The target was the putative RNase MJ1380 from Methanocaldococcus jannaschii.

Target sequence: MSKRDVKAFLYDILESANDVIEFTKDIDYNEFINNKMIRYAVIRALEIIGEASRYINNDFREKFPNVPWKEMVGLRNILIHKYFGIDYILLWKIVKEDVPKIKKEVEIV

Starting antibody Fv, numbered sequentially along each chain: VH: EVQLVQSGAEVKKPGASVKVSCKASGYDFTRYTIHWVRQAPGQGLEWIGYISPHNGETTYARKFQGRVTMTADTSTSTVYMELSSLRSEDTAVYYCARTNGEFGDAFDYWGQGTLVTVSS VL: DVQVTQSPSSLSASVGDRVTITCRSSQSIDDDDPGNSLSWYLHKPGKAPQLLIYEVSIRDSGVPDRFSGSGSGTDFTLTISSLQPEDFATYYCQQSYSGTSTFGQGTKVEIK

Structure prediction before any mutation:
Amino acid sequence: MSKRDVKAFLYDILESANDVIEFTKDIDYNEFINNKMIRYAVIRALEIIGEASRYINNDFREKFPNVPWKEMVGLRNILIHKYFGIDYILLWKIVKEDVPKIKKEVEIV
Amino acid sequence: EVQLVQSGAEVKKPGASVKVSCKASGYDFTRYTIHWVRQAPGQGLEWIGYISPHNGETTYARKFQGRVTMTADTSTSTVYMELSSLRSEDTAVYYCARTNGEFGDAFDYWGQGTLVTVSS
Amino acid sequence: DVQVTQSPSSLSASVGDRVTITCRSSQSIDDDDPGNSLSWYLHKPGKAPQLLIYEVSIRDSGVPDRFSGSGSGTDFTLTISSLQPEDFATYYCQQSYSGTSTFGQGTKVEIK
């Protein structure tokens, strides 16, 4: 994997993490659940984090073990539970707790 | 440290039920799905189903639909799997396992297994 | 329902050998199909299964780099580049599809 390819994926991860933070920084859970446009944007940003994370090779991941790679990769699967409805309580926890950690750890890379 | 600790071995007669517990620790119990997998003697691994503690959603393999019930108790961080109308072919080691992320599809942490023996 | 078939069902190998186990799914796995993925496990009698590979090719934390996964579509491979004494075990592939799971029949790797 070239340096350019890894940098592009890391940029996508960081940009999407920043988007999630920006879209949700001034709202609470009740506002979040009542705003379909923000929920769609947040879900898509999280899926981009998951998709980009899949293309980071094993050797690179092992150099930065503090990055939560497997949790990030799983984010592409958010819509797997779409038939029974998305668990917005869990999604909100990811937005408020996990995304800032993802940003912090990926920035150090 | 993530741990899944299961209840002890059970011996049951055909037609009875068994309820196996799986107590989770070391992580936020409500954020991860718990799956159940069994292995009968001389056989491979067989997926039974899952429960999502955060919303109570369950899905069971077709073979077990109608005989299996999974429940979660968030106050004790424990998942239960109950299998009813037991037959001798239900003799197996039963495992609980956690997904490798909130939306993960693989199982990175497993319980130690619970032997259920069904004999007349 | 997804069907998953492993081959071979068993093999004998020596320490240091390169070992290849294949897994074929009845349902094609696309990169754009969330919730449709393939994983590999190692299982020894009396122990819980151990995750080796998830998402076709991603090694789980702490798994030695002699283990690698590859494949696309319906055909997938677990490779052990240099077999070690602790690698004698039964190996399972697992396909996840829309929240459900199916395990392959297993491949027993024996010392010879």
């Amino acid at each position: 994997m070239s340096k350019r390819d890894v940098k592009a994926f890391l940029y996508d991860i960081l940009e999407s993490a920043n988007d999630v933070i920006e879209f949700t920084k001034d709202i609470d859970y009740n506002e979040f659940i009542n705003n379909k446009m923000i929920r769609y944007a947040v879900i898509r940003a999280l899926e981009i984090i998951g998709e980009a994370s899949r293309y980071i090779n094993n050797d690179f991941r092992e150099k930065f073990p503090n990055v939560p790679w497997k949790e990030m990769v799983g984010l592409r699967n958010i819509l797997i539970h779409k038939y029974f409805g998305i668990d917005y309580i869990l999604l909100w926890k990811i937005v408020k707790e996990d995304v800032p950690k993802i940003k912090k750890e990926v920035e150090i890379v | 440290e993530v741990q899944l600790v299961q209840s002890g071995a059970e011996v049951k007669k055909p037609g009875a039920s068994v309820k196996v517990s799986c107590k989770a620790s070391g992580y936020d119990f409500t954020r991860y799905t718990i799956h159940w997998v069994r292995q009968a003697p001389g056989q491979g691994l067989e997926w039974i189903g899952y429960i999502s503690p955060h919303n109570g959603e369950t899905t069971y393999a077709r073979k077990f639909q109608g005989r299996v019930t999974m429940t979660a108790d968030t106050s004790t961080s424990t998942v239960y799997m109950e299998l009813s109308s037991l037959r001798s072919e239900d003799t197996a080691v039963y495992y609980c396992a956690r997904t490798n992320g909130e939306f993960g599809d693989a199982f990175d942490y497993w319980g130690q297994g619970t032997l259920v023996t069904v004999s007349s | 329902d997804v069907q998953v078939t492993q081959s071979p069902s068993s093999l004998s190998a020596s320490v240091g050998d390169r070992v290849t186990i294949t897994c074929r799914s009845s349902q094609s796995i696309d990169d754009d199909d969330p919730g449709n993925s393939l994983s590999w496990y190692l299982h020894k009698p009396g122990k819980a299964p151990q995750l080796l590979i998830y998402e076709v090719s991603i090694r789980d934390s702490g798994v030695p780099d002699r283990f690698s996964g590859s494949g696309s579509g319906t055909d997938f491979t677990l490779t052990i580049s240099s077999l070690q004494p602790e690698d004698f075990a039964t190996y399972y592939c697992q396909q996840s599809y829309s929240g459900t799971s199916t395990f392959g029949q297993g491949t027993k790797v024996e010392i010879k």

All structures and outcomes here came from computation, and none was measured in the lab.

The first mutant changed heavy-chain arginine 31 to histidine, asparagine 100 to aspartate and phenylalanine 103 to aspartate. Arg31 had formed salt bridges with the target's Glu97 and Asp98, Asn100 had grazed its Lys70 and Glu71, and Phe103 had nestled among its Leu75, Ile78, Leu90 and Ile94. This mutant was predicted to bind far less avidly than the starting design, which remained the template. No reliable pose emerged. Putting a charge in that greasy patch was a plausible cause, though the lost salt bridges could also have mattered.

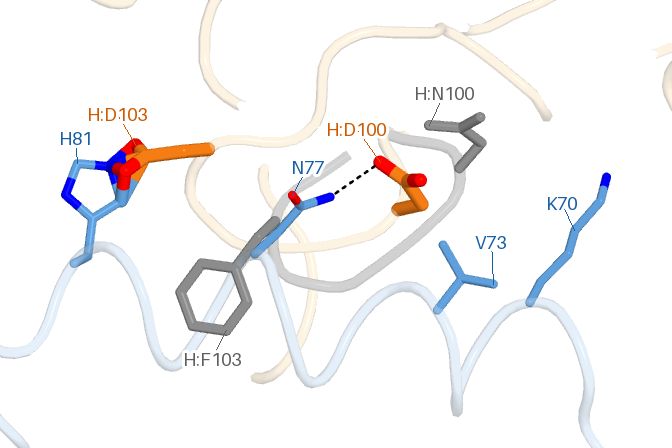
Heavy-chain phenylalanine 103 and asparagine 100 to aspartate, with target Lys70, Val73, Asn77 and His81 (old side chains gray, new orange, target blue). Throughout, dashed lines are the polar contacts of just the one model drawn; the text goes by what most predictions agree on, which may be fewer bonds.

Next came heavy-chain histidine 54 to serine and light-chain aspartate 31 to proline. The histidine had hydrogen-bonded to target Asp87, and the aspartate had paired with target Arg54. Predicted binding went up, and this became the template. Serine kept the hydrogen bond with less bulk, while light-chain Asp32 took over the salt bridge. Proline may have steadied its loop, but the two effects could not be separated.

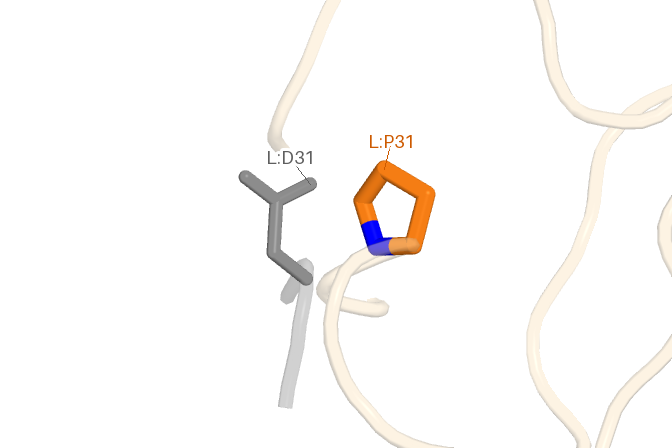
Light-chain aspartate 31 to proline, with the old binder laid onto the new pose.

Heavy-chain phenylalanine 103 to tyrosine revisited the hydrophobic patch, alongside heavy-chain aspartate 105 to valine, at a position that had only brushed target Asn77. I'd call the pair neutral for predicted binding, and the template stayed. Tyrosine kept the ring's contacts and added target His81, suggesting there was room for a hydroxyl. Valine stayed on the fringe.

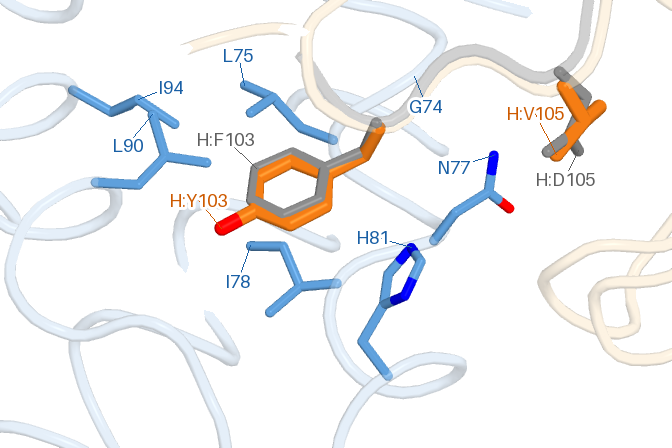
Heavy-chain phenylalanine 103 to tyrosine and aspartate 105 to valine, with target Leu75, Asn77, Ile78 and His81.

The next mutant combined heavy-chain arginine 31 to asparagine and glutamate 102 to proline with light-chain aspartate 32 to tryptophan. The arginine had paired with target Glu97 and Asp98, the glutamate had sat near that same Asp98, and the aspartate had paired with target Arg54. The mutations weakened modelled binding and were dropped. Asparagine hydrogen-bonded to target Lys93, and proline and tryptophan both found packing partners, but these gains apparently did not repay the lost salt bridges.

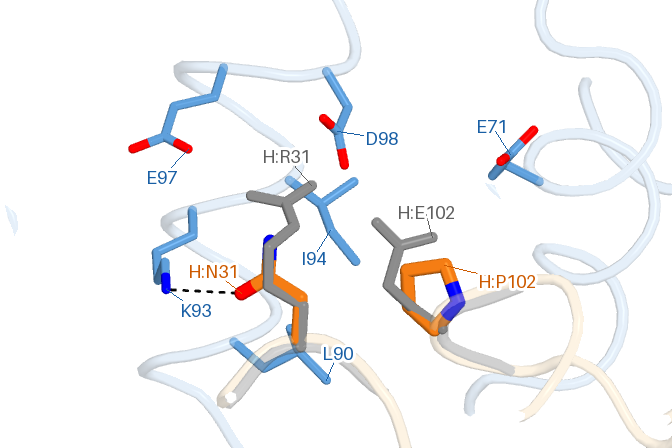
Heavy-chain arginine 31 to asparagine and glutamate 102 to proline, with target Leu90, Lys93, Glu97 and Asp98.

Heavy-chain serine 54 to tyrosine was then tried with light-chain glycine 35 to leucine and asparagine 36 to glutamine. The serine had hydrogen-bonded to target Asp87, and the other two had made backbone hydrogen bonds with target Asn77 and Arg76, respectively. This left the antibody a far weaker binder in the prediction, and the template stood. There was no trustworthy pose to inspect, but every replacement was larger, so crowding was a reasonable guess.

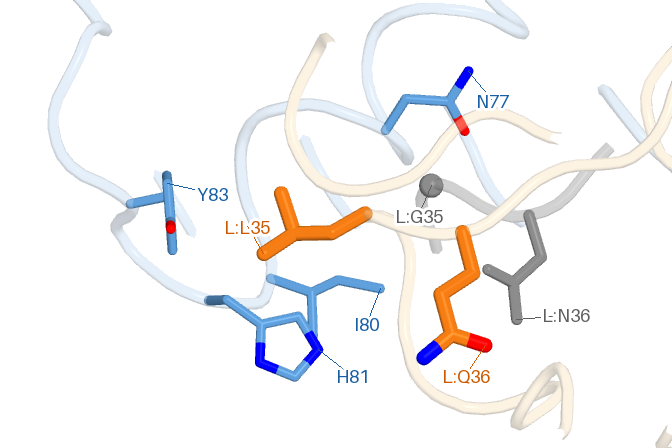
Light-chain glycine 35 to leucine and asparagine 36 to glutamine, with target Asn77, Ile80, His81 and Tyr83.

Another mutant changed heavy-chain phenylalanine 103 to isoleucine and light-chain isoleucine 58 to threonine. The ring had occupied the hydrophobic patch, while the light-chain isoleucine had leaned on target Arg61 and Val73. With these mutations, binding was expected to be far poorer, and neither was kept. The complex could not be modelled with confidence. Perhaps a branched side chain, however greasy, could not replace a broad ring, though threonine may have cost packing too.

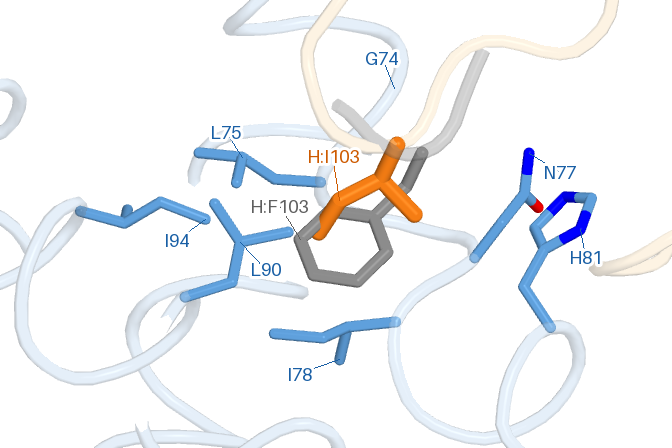
Heavy-chain phenylalanine 103 to isoleucine, with target Leu75, Ile78, Leu90 and Ile94.

Heavy-chain aspartate 28 to alanine came with light-chain glutamate 55 to methionine and isoleucine 58 to leucine. On the target, the aspartate had paired with Lys93, the glutamate with Arg54 and Arg76, and the isoleucine had touched Arg61 and Val73. The mutant was predicted to bind about as avidly as the template, which was retained. Alanine lost contact and leucine kept target Arg61. Methionine lay against the glutamate's former partners, so packing, along with new hydrogen bonds elsewhere, may have offset the missing salt bridges.

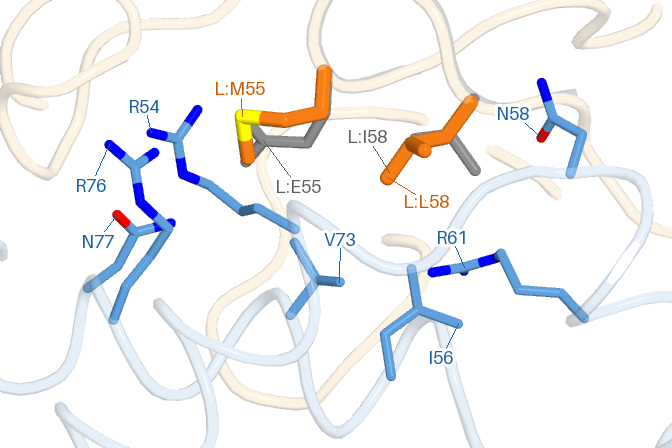
Light-chain glutamate 55 to methionine and isoleucine 58 to leucine, with target Arg54, Arg61, Val73 and Arg76.

Then came heavy-chain serine 54 to histidine, a reversion, and light-chain asparagine 36 to serine. The old residues had hydrogen-bonded with target Asp87 and Arg76, respectively. Computed binding went down, so the template was unchanged. Histidine rested against target Asp87 and Ile89 without a hydrogen bond, and the new serine hardly reached target Arg76. Either lost bond could have contributed.

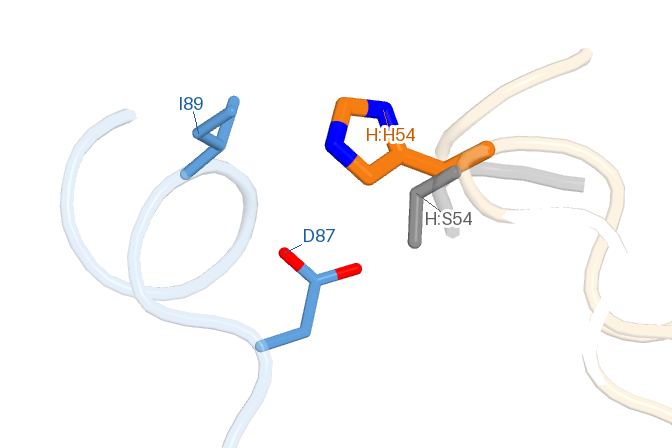
Heavy-chain serine 54 to histidine, with target Asp87 and Ile89.

The following mutant changed heavy-chain threonine 30 to methionine, arginine 31 to histidine and asparagine 100 to aspartate. Thr30 had hydrogen-bonded to the target's Lys93, Arg31 had paired with its Glu97 and Asp98, and Asn100 had skimmed its Lys70. I'd call this set a loser for predicted binding, and it was discarded. Histidine reached target Asp87 and aspartate met target Lys70, but methionine made no lasting contact. Leaving the target's two acids without their arginine probably hurt.

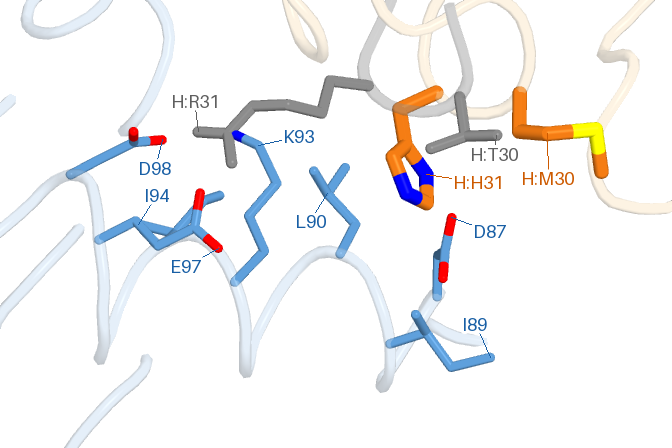
Heavy-chain arginine 31 to histidine and threonine 30 to methionine, with target Asp87, Lys93, Glu97 and Asp98.

Heavy-chain glutamate 102 to phenylalanine and phenylalanine 103 to tyrosine were next, with light-chain isoleucine 58 to leucine. On the target, the glutamate had touched Leu90 near the like-charged Asp98, the ring had filled the hydrophobic patch, and the isoleucine had contacted Arg61 and Val73. Together they strengthened predicted binding, giving a new template. Heavy-chain Phe102 settled against target Glu71, Leu75, Ile94 and Asp98, while tyrosine held the patch and leucine kept target Arg61. Trading charge repulsion for packing was a likely benefit, although no mutant isolated it.

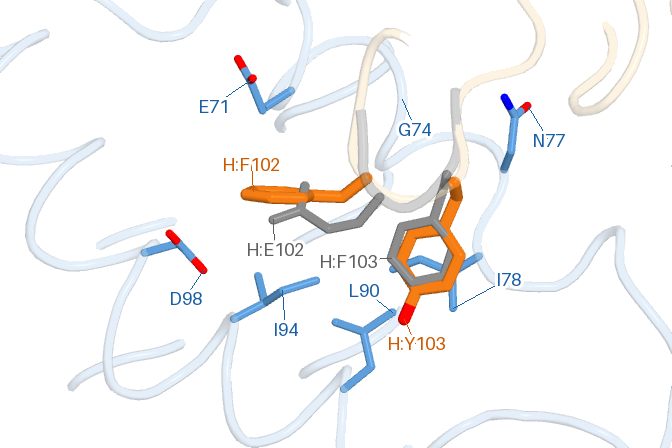
Heavy-chain glutamate 102 to phenylalanine and phenylalanine 103 to tyrosine, with target Glu71, Ile78, Ile94 and Asp98.

Light-chain asparagine 36 to glutamine was paired with light-chain arginine 59 to isoleucine. The asparagine had made a backbone hydrogen bond with target Arg76, and the arginine had formed salt bridges with target Asp59 and Glu62. The pair left the antibody a weaker binder in the model and was set aside. Both positions kept their backbone hydrogen bonds, which pointed to the vanished salt bridges as the likelier cost.

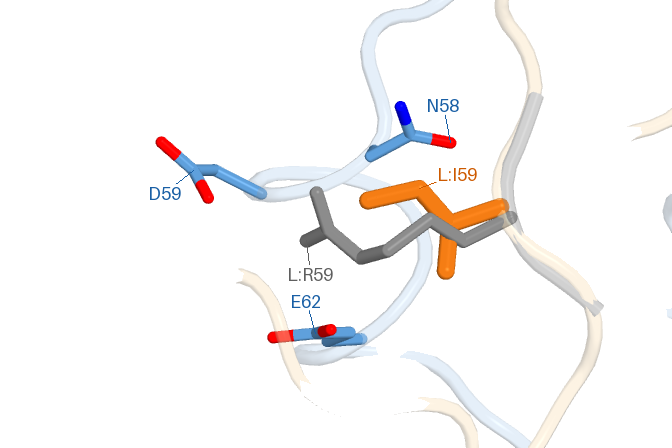
Light-chain arginine 59 to isoleucine, with target Asn58, Asp59 and Glu62.

The next set was heavy-chain asparagine 55 to histidine and tyrosine 103 to histidine, plus light-chain aspartate 60 to threonine. These positions had contacted the target's Asp87, hydrophobic patch and Lys70, respectively. With all three made, binding was expected to be far poorer, and the template stayed. Heavy-chain His55 kept its contact, but His103 lost target Leu75, Leu90 and Ile94, and threonine gave up a salt bridge. Histidine seemed too small and polar to cover the patch.

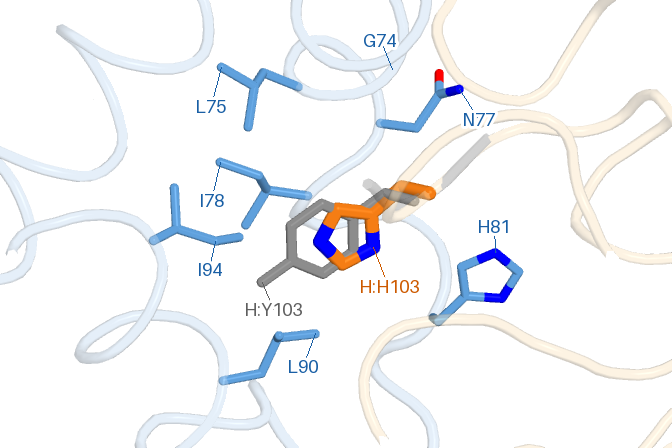
Heavy-chain tyrosine 103 to histidine, with target Leu75, Ile78, Leu90 and Ile94.

Heavy-chain asparagine 100 to histidine and tyrosine 103 to lysine were combined with light-chain aspartate 33 to glutamate. The asparagine had lightly touched target Lys70, the tyrosine had covered the patch, and the aspartate had made a backbone hydrogen bond with target Arg76. This mutant was predicted to bind less avidly than the template and was not kept. Histidine pressed against target Lys70 and glutamate preserved the backbone bond, but the new lysine lost all the ring's hydrophobic partners, probably the main penalty.

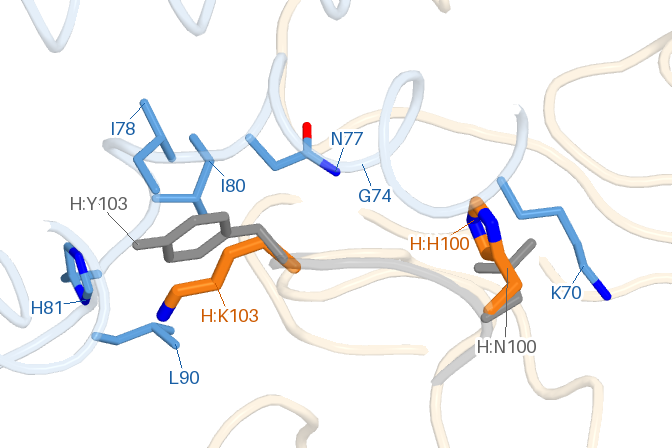
Heavy-chain tyrosine 103 to lysine and asparagine 100 to histidine, with target Lys70, Asn77, Ile78 and Leu90.

Heavy-chain asparagine 100 to isoleucine followed, with light-chain aspartate 32 to tyrosine and leucine 58 to glutamine. On the target, the asparagine had grazed Lys70 and Glu71, the aspartate had paired with Arg54, and the leucine had rested on Arg61. Modelled binding fell, and the template held. Isoleucine remained peripheral, while tyrosine and glutamine both gained contacts. Those may have been outweighed by the lost salt bridge and by heavy-chain Tyr103 slipping off target Ile94.

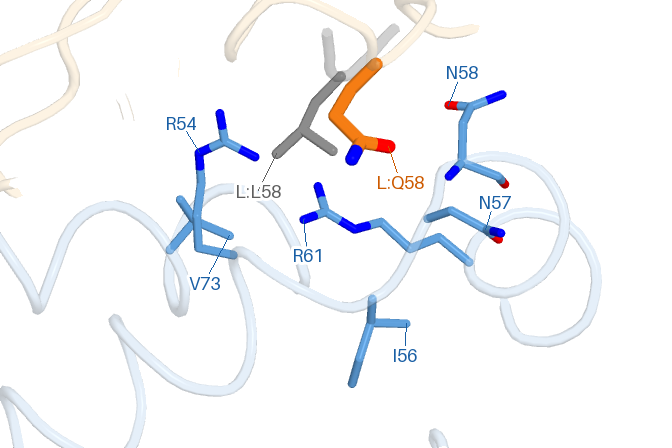
Light-chain leucine 58 to glutamine, with target Asn57, Asn58 and Arg61.

Another mutant carried heavy-chain arginine 31 to lysine and aspartate 108 to glutamate, with light-chain serine 57 to asparagine. The arginine had paired with target Glu97 and Asp98, the aspartate with target Lys70, and the serine had made a backbone hydrogen bond with target Asn58. I'd call this one a winner for predicted binding, and it became the template. All those interactions survived. The longer glutamate also lay against target Lys70, which gained a hydrogen bond from light-chain Ser61, so a snugger fit there may have helped.

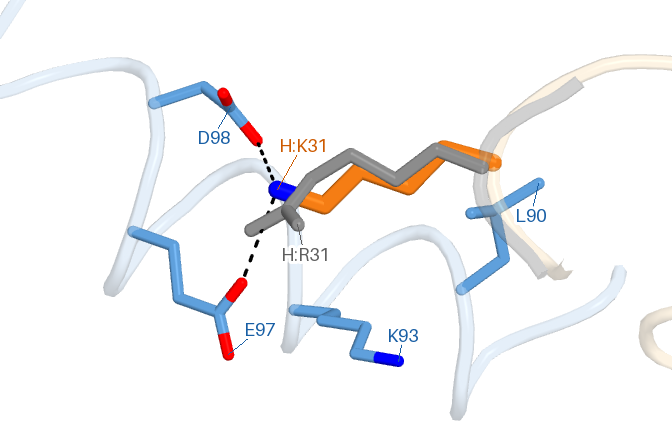
Heavy-chain arginine 31 to lysine, with target Leu90, Lys93, Glu97 and Asp98.

Light-chain aspartate 33 to leucine was tried with light-chain serine 98 to aspartate. The old aspartate had made a backbone hydrogen bond with target Arg76, and the serine had scarcely reached target Ile80. The mutations left computed binding essentially unchanged and were not adopted. Leucine kept the backbone bond and the new aspartate stayed at the edge, suggesting that neither side chain carried much weight.

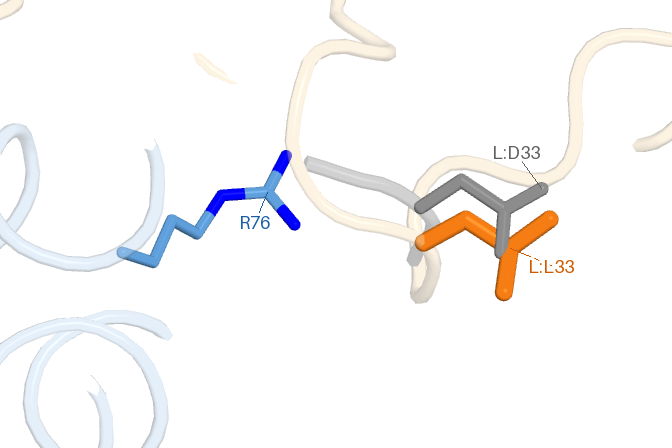
Light-chain aspartate 33 to leucine, with target Arg76.

The best design overall was predicted to bind far better than the starting antibody, with a confidently modelled interface. It carried heavy-chain Lys31, Ser54, Phe102, Tyr103 and Glu108, and light-chain Pro31, Asn57 and Leu58.

Final sequence: VH: EVQLVQSGAEVKKPGASVKVSCKASGYDFTKYTIHWVRQAPGQGLEWIGYISPSNGETTYARKFQGRVTMTADTSTSTVYMELSSLRSEDTAVYYCARTNGFYGDAFEYWGQGTLVTVSS VL: DVQVTQSPSSLSASVGDRVTITCRSSQSIDPDDPGNSLSWYLHKPGKAPQLLIYEVNLRDSGVPDRFSGSGSGTDFTLTISSLQPEDFATYYCQQSYSGTSTFGQGTKVEIK

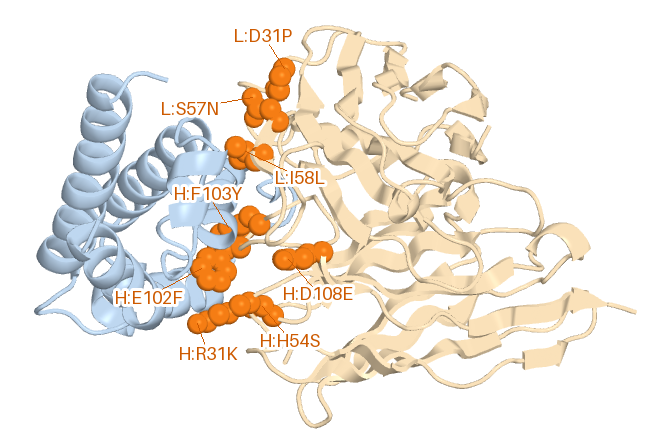
The final complex, with the target pale blue, the binder pale orange and side chains that differ from the start as orange spheres.

Because the mutations came in groups, the lessons for single positions remained inferences. Most consistently, the predictions favored phenylalanine or tyrosine at heavy-chain 103, covering target Leu75, Ile78, Leu90 and Ile94, with another aromatic ring beside it at heavy-chain 102. Around that core they favored complementary charges: lysine or arginine at heavy-chain 31 for target Glu97 and Asp98, arginine at light-chain 59 for target Asp59 and Glu62, an acid at light-chain 32 for target Arg54, and acids at heavy-chain 108 and light-chain 60 for target Lys70. They also favored a small hydrogen-bonding serine at heavy-chain 54, and keeping light-chain Gly35 and Asn36 in the loop along target Arg76 and Asn77.

Not every salt bridge seemed essential, since those at heavy-chain 28 and light-chain 55 were given up at little predicted cost. The changes to avoid were a charged residue, isoleucine or histidine at heavy-chain 103, extra bulk at heavy-chain 54 or light-chain 35, and trading the favored charge pairs for neutral packing.